# Fitting a minibinder to a PadR-like transcriptional regulator

This site asks a binder to satisfy two kinds of chemistry at once. Its tyrosine rings offer surfaces for nonpolar packing, while the arginines, lysine and acidic residues around them need charged partners, hydrogen bonds or access to water. The target is a PadR-like family transcriptional regulator from Lactobacillales, and the binder is a helical miniprotein of 70 residues. All structures and binding effects here are computed rather than measured, so they may be mistaken.

Target sequence: MAIQISSELLEGIVLSVLKNEDLYGYVLTQKVQARFPISESTIYPVLRRLKKNNYLKTYDQPYQGRNRRYYQLTEGGAEHLVKIIDEWTAFSHQVNQALEENR

Starting binder: QSIFDFLRGDPRERRLYIRKFREALEAGDYAAFRRIWREYLRANGLAGLDDDDEYFDFLDWFDEWAEENR

A model of the two together, with the target as the first chain:
Amino acid sequence: MAIQISSELLEGIVLSVLKNEDLYGYVLTQKVQARFPISESTIYPVLRRLKKNNYLKTYDQPYQGRNRRYYQLTEGGAEHLVKIIDEWTAFSHQVNQALEENR
Amino acid sequence: QSIFDFLRGDPRERRLYIRKFREALEAGDYAAFRRIWREYLRANGLAGLDDDDEYFDFLDWFDEWAEENR
């Protein structure tokens, strides 16, 4: 793909996947990849940054003799997602107007 | 469950792999990190733990441990 997704938009995709349910890392990764074709090596740094900024948090839950780490959207993360959506809406509108001139 | 449950065995080998994992993380080379993970599992008879679920959990646990033990 010639057009590249920005880091902030990747944050939005990760946060949106967590909007309605907590997910453990493997399922979270798969759901992000289903929406946008990116590698896990690109996804993990985004998760790490979101956790560091308190936009998501983790907890462990027992599963078959070991713990699974679940990711959960925080209130701050939900607010950050709204901000990203608003910014993208405004930006994409401007891009569409510019490009529509040449159709 | 402790992250060191996966890095048991000979102390010399353990220190070597901890260094390899840490270097891959510091370089942001997650492809190398996974390759080292598979190498470690095979060398220690743990090939049954080589799946995406286990790998992601180990990566996240190791990253947190490395931050705490700088």
């Amino acid at each position: 793909m010639a057009i590249q997704i920005s880091s902030e938009l990747l944050e939005g995709i990760v946060l949106s996947v967590l909007k309605n349910e907590d997910l453990y890392g493997y399922v979270l990764t798969q759901k992000v990849q289903a929406r946008f074709p990116i590698s896990e090596s690109t996804i993990y740094p985004v998760l790490r940054r979101l956790k560091k900024n308190n936009y998501l948090k983790t907890y462990d839950q027992p599963y078959q003799g070991r713990n699974r780490r679940y990711y959960q959207l925080t209130e701050g993360g939900a607010e950050h997602l709204v901000k990203i959506i608003d910014e993208w809406t405004a930006f994409s509108h401007q891009v569409n107007q510019a490009l529509e001139e040449n159709r | 469950q402790s992250i060191f449950d996966f890095l048991r065995g000979d102390p010399r080998e353990r220190r070597l792999y901890i260094r390899k994992f840490r270097e891959a993380l510091e370089a942001g080379d997650y492809a190398a990190f996974r390759r080292i993970w598979r190498e470690y599992l095979r060398a220690n008879g743990l090939a049954g733990l080589d799946d995406d679920d286990e790998y992601f959990d180990f990566l996240d646990w190791f990253d947190e441990w490395a931050e705490e033990n700088r």

Each step makes two swaps in the binder and compares the result with the reference, the best design so far. Because the swaps come together, an outcome belongs to the pair.

## Step 1: D53N+E64D

Both positions lie on binder helix 4, which supplies most of the starting interface. D53 rests on target Y26 and forms salt bridges with target R66 and R68, while E64 pairs with target R69. Taken together, the swaps appear binding-neutral in the prediction, and the starting design remains the reference.

N53 gives up the salt bridges but lies against target Y24 and Y26. D64 pairs with target K51 and R69, and binder E67 picks up target K52. These gains may offset the lost charge.

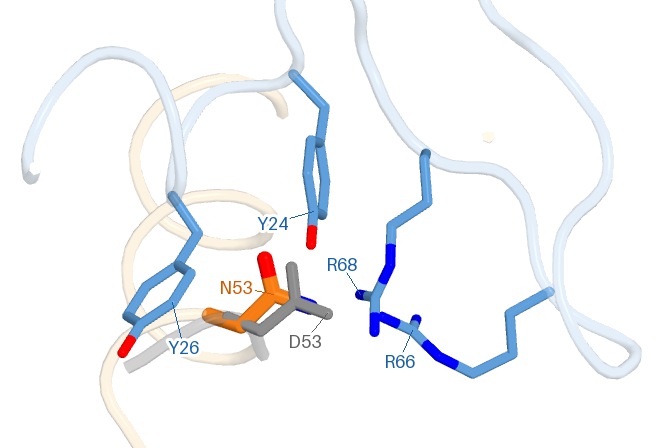
D53N beside target Y24, Y26, R66 and R68, with the old side chain gray, the new one orange and target residues blue. Throughout, dashed lines are the polar contacts of just the one model drawn; the text counts only contacts that most of the models share.

## Step 2: D52M+D63M

On helix 4, D52 touches target Y26 and sits near the like charge of target E40. Binder D63 hydrogen-bonds to target Y44 and pairs with target R48. The variant's modelled interaction loses strength against the reference, so it is dropped.

It cannot be placed reliably on the target. Losing the polar bonds of D63 plausibly costs more than any relief of repulsion at position 52 returns.

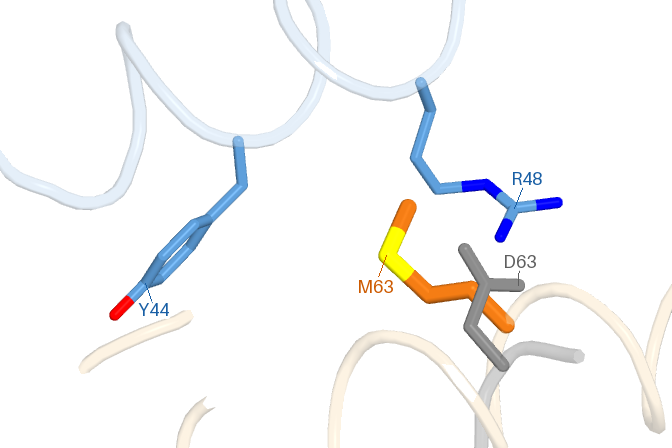
D63M with target Y44 and R48.

## Step 3: F56M+D60G

In the middle of helix 4, F56 sits among target G25, Y44, L47 and Y71. Binder D60 hydrogen-bonds to target Y44 and Y71 and pairs with target K51 and R69. The variant is predicted to bind more tightly than the reference and takes its place.

M56 keeps only the contact with target G25, and G60 bonds to target R69 through its backbone. Binder D57 gains a hydrogen bond to the R69 backbone, while binder E54 loses its salt bridge to target R66. So much is lost that contacts alone explain the gain poorly. Less bulk may let the helix settle against the target's strand.

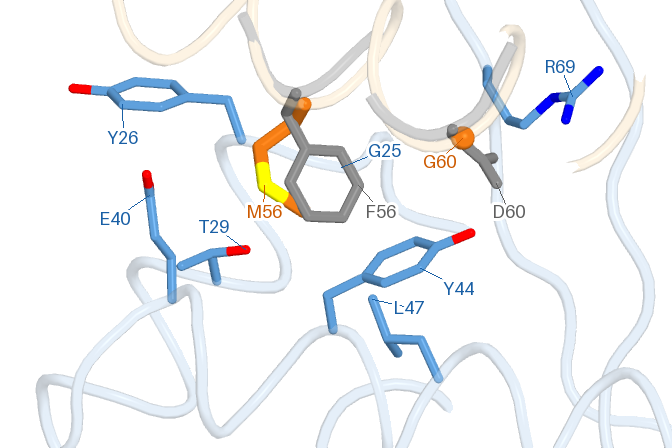
F56M+D60G among target G25, Y26, T29, E40, Y44, L47 and R69.

## Step 4: D53V+E64Y

Binder D53 still pairs with target R66 and R68, and binder E64 with target R69. With valine and tyrosine in their places, binding is expected to decrease sharply, and the reference stands.

No dependable bound structure emerges. Step 1 tolerated a neutral residue at 53, so the likelier causes are valine's branched, nonpolar shape, the loss of the acid at 64, or removing both charges at once.

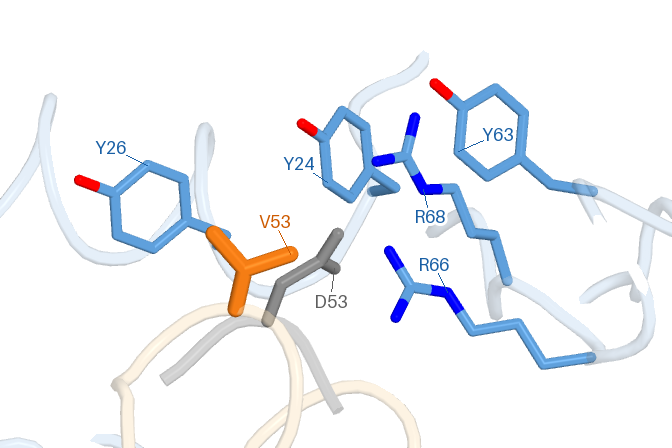
D53V near target Y24, Y26, Y63, R66 and R68.

## Step 5: E54Q+W61I

On helix 4, E54 only grazes target R66, and W61 hardly reaches target R69. Introducing E54Q+W61I is predicted to raise binding greatly, and the variant becomes the reference.

Q54 now lies against target R66 and I61 against target N67. Binder D5 also meets R66, and binder M56 reaches target E40. Replacing a large, little-used ring with a compact hydrophobic group may allow a closer fit, though glutamine could contribute too.

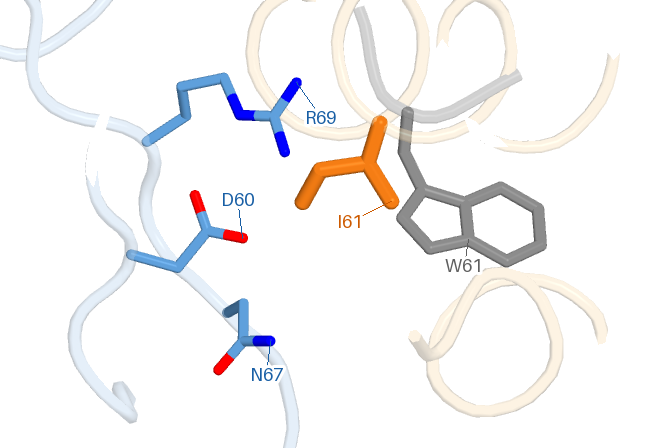
W61I with target D60, N67 and R69.

## Step 6: D5Q+D52G

D5, on binder helix 1, leans on target R66, and binder D52 lies on target Y26 near E40. As a pair, these swaps appear to leave predicted binding unchanged, and neither is kept.

Q5 hydrogen-bonds to the backbone of target N67, while G52 sheds the like charge and most of the Y26 contact. Binder D57 loses its salt bridge to target R66, and binder I61 its packing with N67. Gains and losses seem to cancel.

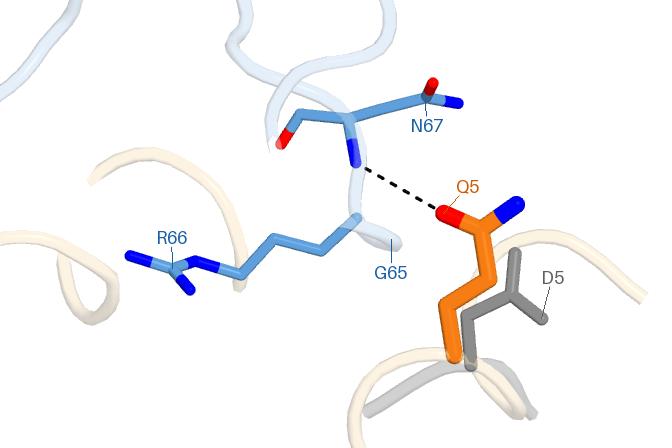
D5Q beside target G65, R66 and N67.

## Step 7: D52Y+I61D

Here a ring replaces binder D52 beside target Y26 and E40, and an acid replaces binder I61 against target N67. The computed interaction is weaker than that of the reference, which stays.

Y52 touches target G25, Y26, T29 and E40 and hydrogen-bonds to T29, while D61 pairs with target R69. However, the binder shifts, and its D5, F6 and D53 lose interactions with target R66. Attractive local contacts probably come at the expense of the wider fit.

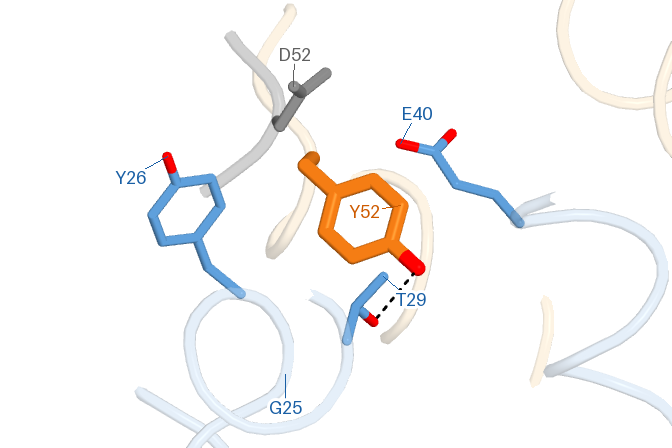
D52Y among target G25, Y26, T29 and E40.

## Step 8: Y30F+Q54N

Y30, on binder helix 3, covers target S41, Y44 and P45, and binder Q54 rests on target R66. By prediction, the variant should bind more tightly than the reference, and both swaps are carried forward.

F30 keeps the ring's contacts and adds target R48, while N54 hydrogen-bonds to R66. Binder M56 gains target Y26 and binder D57 a salt bridge to target R68, although binder Y55 and D63 lose some packing. The tyrosine hydroxyl seems dispensable, and the shorter amide may be better placed for its arginine.

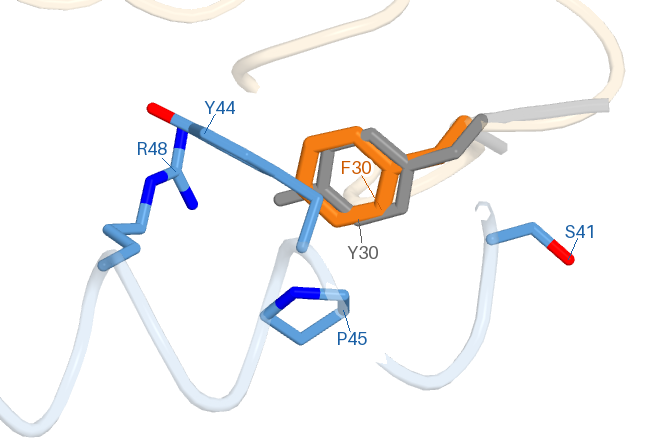
Y30F against target S41, Y44, P45 and R48.

## Step 9: D5Q+F6Q

On helix 1, D5 touches target G65 and R66, and F6 also lies against R66. With glutamine at both positions, binding is expected to fall, so the reference is retained.

Q5 has no lasting partner, Q6 merely brushes target R66 and N67, and binder D57 loses its packing with R66. D5Q was tolerated in step 6, which casts suspicion on losing the ring at 6, though the reference and companion swap differed then.

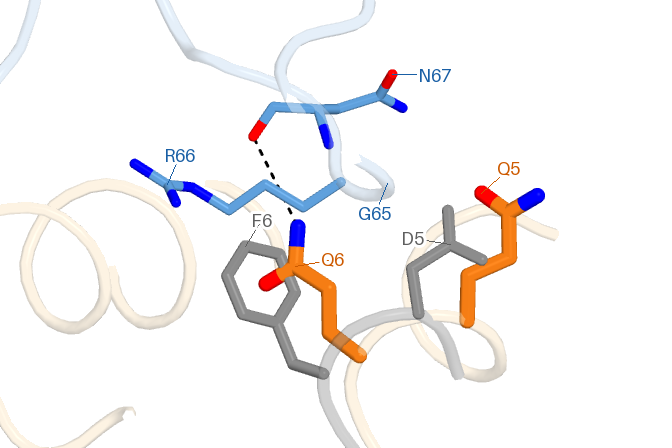
D5Q+F6Q with target G65, R66 and N67.

## Step 10: A31Q+G60F

A31, on helix 3, just reaches target S41, and binder G60 bonds through its backbone to target R69. Introducing A31Q+G60F lowers predicted binding by a wide margin, and the pair is discarded.

Q31 finds no stable contact. F60 occupies the patch of target G25, Y44, L47 and Y71 that binder F56 once used, but binder F30 loses target P45 and binder R34 loses its salt bridge to target E40. Added bulk at either position may push helix 3 out of place.

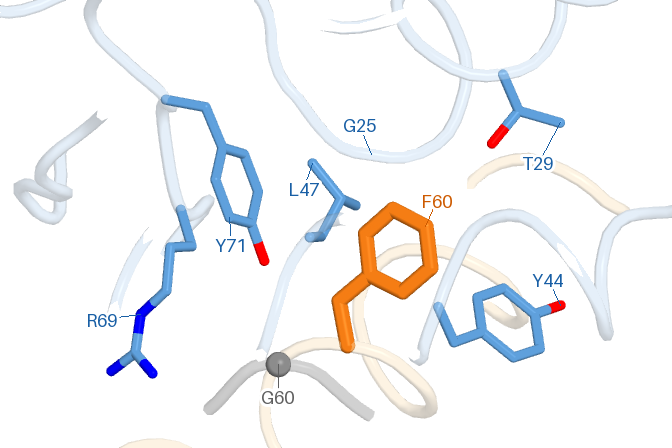
G60F among target G25, T29, Y44, L47, R69 and Y71.

## Step 11: S2H+L25Q

S2, on helix 1, skims target N67, and L25, on helix 2, is barely in reach of target R48. Together, the swaps appear to disfavor binding strongly in the model, and the reference holds.

H2 makes no persistent contact, and Q25 hydrogen-bonds to target Y44. Binder D5 and D57 lose packing with target R66, and D57 loses its bond to the backbone of target R69. The old contacts do not explain so large an effect; perhaps L25 supports the binder's own fold.

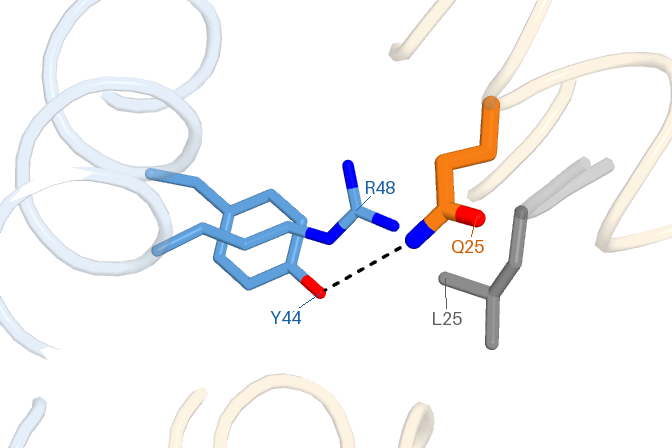
L25Q near target Y44 and R48.

## Step 12: M56N+D57Q

Binder M56 lies across target G25, Y26 and E40. Its neighbor D57 pairs with target R66 and R68 and bonds to the R69 backbone. The variant's predicted interaction loses a great deal of strength, and it is set aside.

The model finds no trustworthy placement. An amide cannot form salt bridges, and asparagine lacks methionine's nonpolar reach, so both swaps could undermine the center of the interface.

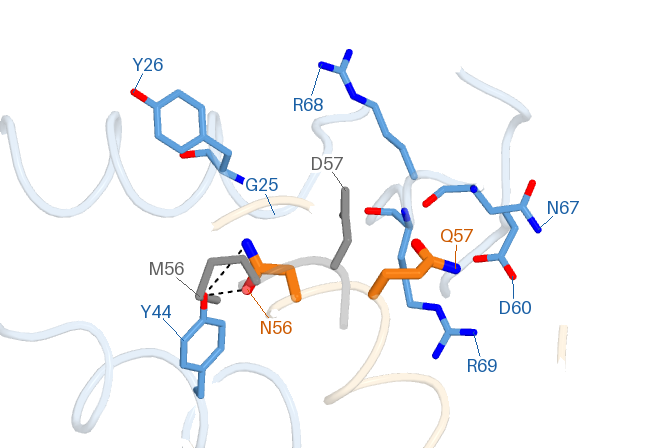
M56N+D57Q with target G25, Y26, Y44, D60, N67, R68 and R69.

## Step 13: F30L+L59A

Binder F30 and L59 meet target Y44 from helices 3 and 4, and F30 also covers target S41, P45 and R48. The variant is predicted to bind far less tightly than the reference and is not kept.

Its bound position is uncertain. Shrinking both side chains probably removes nonpolar cover from Y44 and may loosen the binder itself.

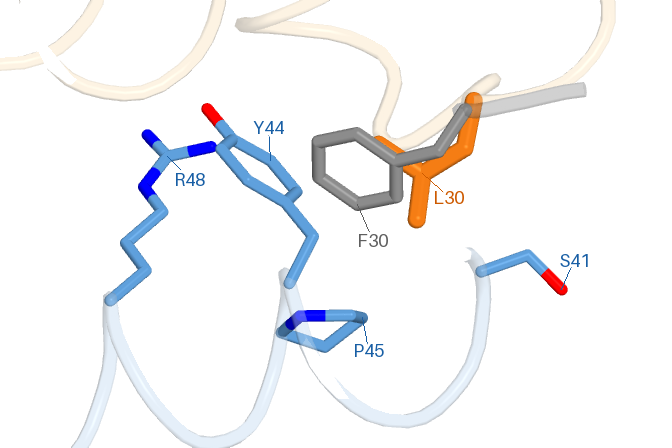
F30L beside target S41, Y44, P45 and R48.

## Step 14: G60N+I61T

The backbone of binder G60 bonds to target R69, and binder I61 now touches both target N67 and R69. With these swaps, binding is expected to drop steeply, leaving the reference in place.

There is no reliable complex to inspect. Asparagine may crowd a spot that suits glycine, while threonine offers less hydrophobic surface than isoleucine.

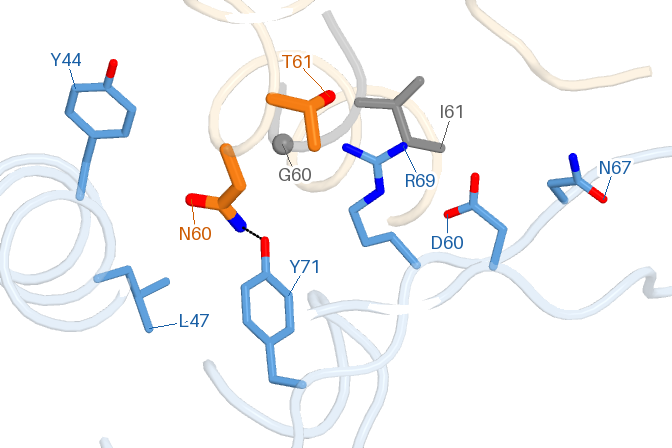
G60N+I61T near target Y44, L47, D60, N67, R69 and Y71.

## Step 15: R34D+L59V

R34, on helix 3, forms a salt bridge with target E40, and binder L59 rests on target Y44. Introducing R34D+L59V is computed to lower binding severely, and neither swap is adopted.

The docking is unresolved. Charge reversal would be expected to repel E40, and valine is both shorter than leucine and less comfortable in a helix.

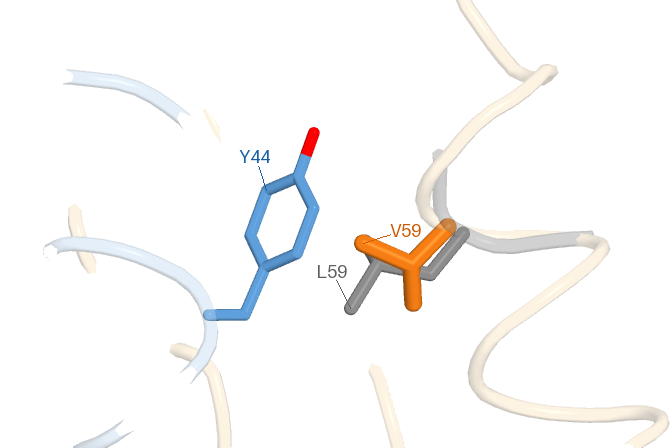
L59V beside target Y44, with the variant laid onto the earlier design's pose.

## Step 16: S2Y+M56A

Binder S2 has only a glancing contact with target N67, whereas binder M56 spans target G25, Y26 and E40. Taken together, the swaps appear highly unfavorable for predicted binding, so the reference remains.

No convincing arrangement is found. As in step 12, a short residue at 56 may leave a gap. However, step 11 also enlarged position 2, so tyrosine there could share the blame.

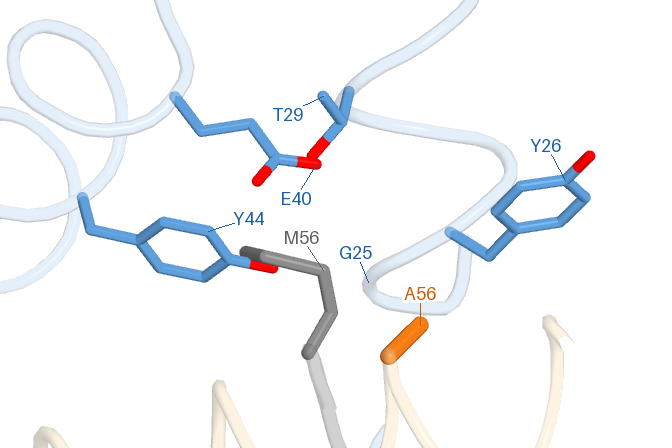
M56A among target G25, Y26, T29, E40 and Y44.

## Step 17: D53W+I61Q

Binder D53 touches target Y26 and pairs with R66 and R68, while binder I61 lies against target N67 and R69. The modelled interaction is much weaker than the reference's, and the variant is dropped.

W53 contacts target Y24, Y26 and R68 without salt bridges, and Q61 only grazes target D60, N67 and R69. Binder M56 loses Y26, and binder D5 and D57 lose packing with R66. The large ring may displace its neighbors while glutamine fails to replace isoleucine's packing.

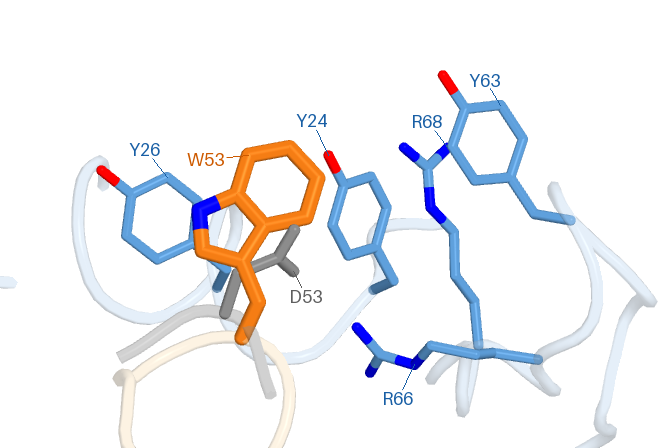
D53W with target Y24, Y26, Y63, R66 and R68.

## The resulting design

The best design is the reference from step 8. It carries Y30F+E54N+F56M+D60G+W61I relative to the start, is predicted to bind far better, and has a confidently modelled interface.

Final binder: QSIFDFLRGDPRERRLYIRKFREALEAGDFAAFRRIWREYLRANGLAGLDDDDNYMDFLGIFDEWAEENR

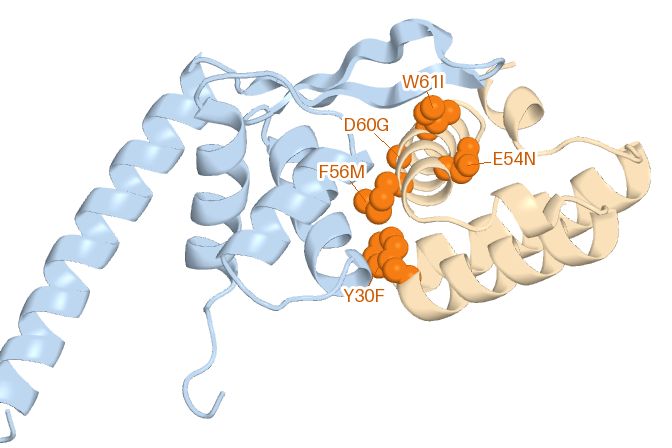
The final complex, with the target pale blue, the binder pale orange and side chains that differ from the start as orange spheres.

## What this target wants from a binder

The predictions favor an acidic helix 4 facing the target's basic residues. Binder D53 and D57 pair with target R66 and R68, binder D63 with target R48, and binder E64 with target K51 and R69. Binder R34 supplies the opposite charge for target E40, and a short amide at binder position 54 hydrogen-bonds to R66. Conservative swaps at 53 and 64 are tolerated together.

Between these charges, the predictions favor well-sized nonpolar groups on the binder: phenylalanine at 30 and leucine at 59 around target Y44, methionine at 56 over target G25 and Y26, isoleucine at 61 by target N67 and R69, and phenylalanine at 6 against target R66. Binder position 60 fares best as glycine.

With the caution that every swap had a companion, the predictions argue against stripping several acids at once, reversing the charge at 34, shortening 56 or 59, making 6, 25 or 61 polar, and adding large side chains at 2, 52, 53 or 60. New contacts tend not to pay when they disturb the binder's existing hold on the target strand from R66 to R69.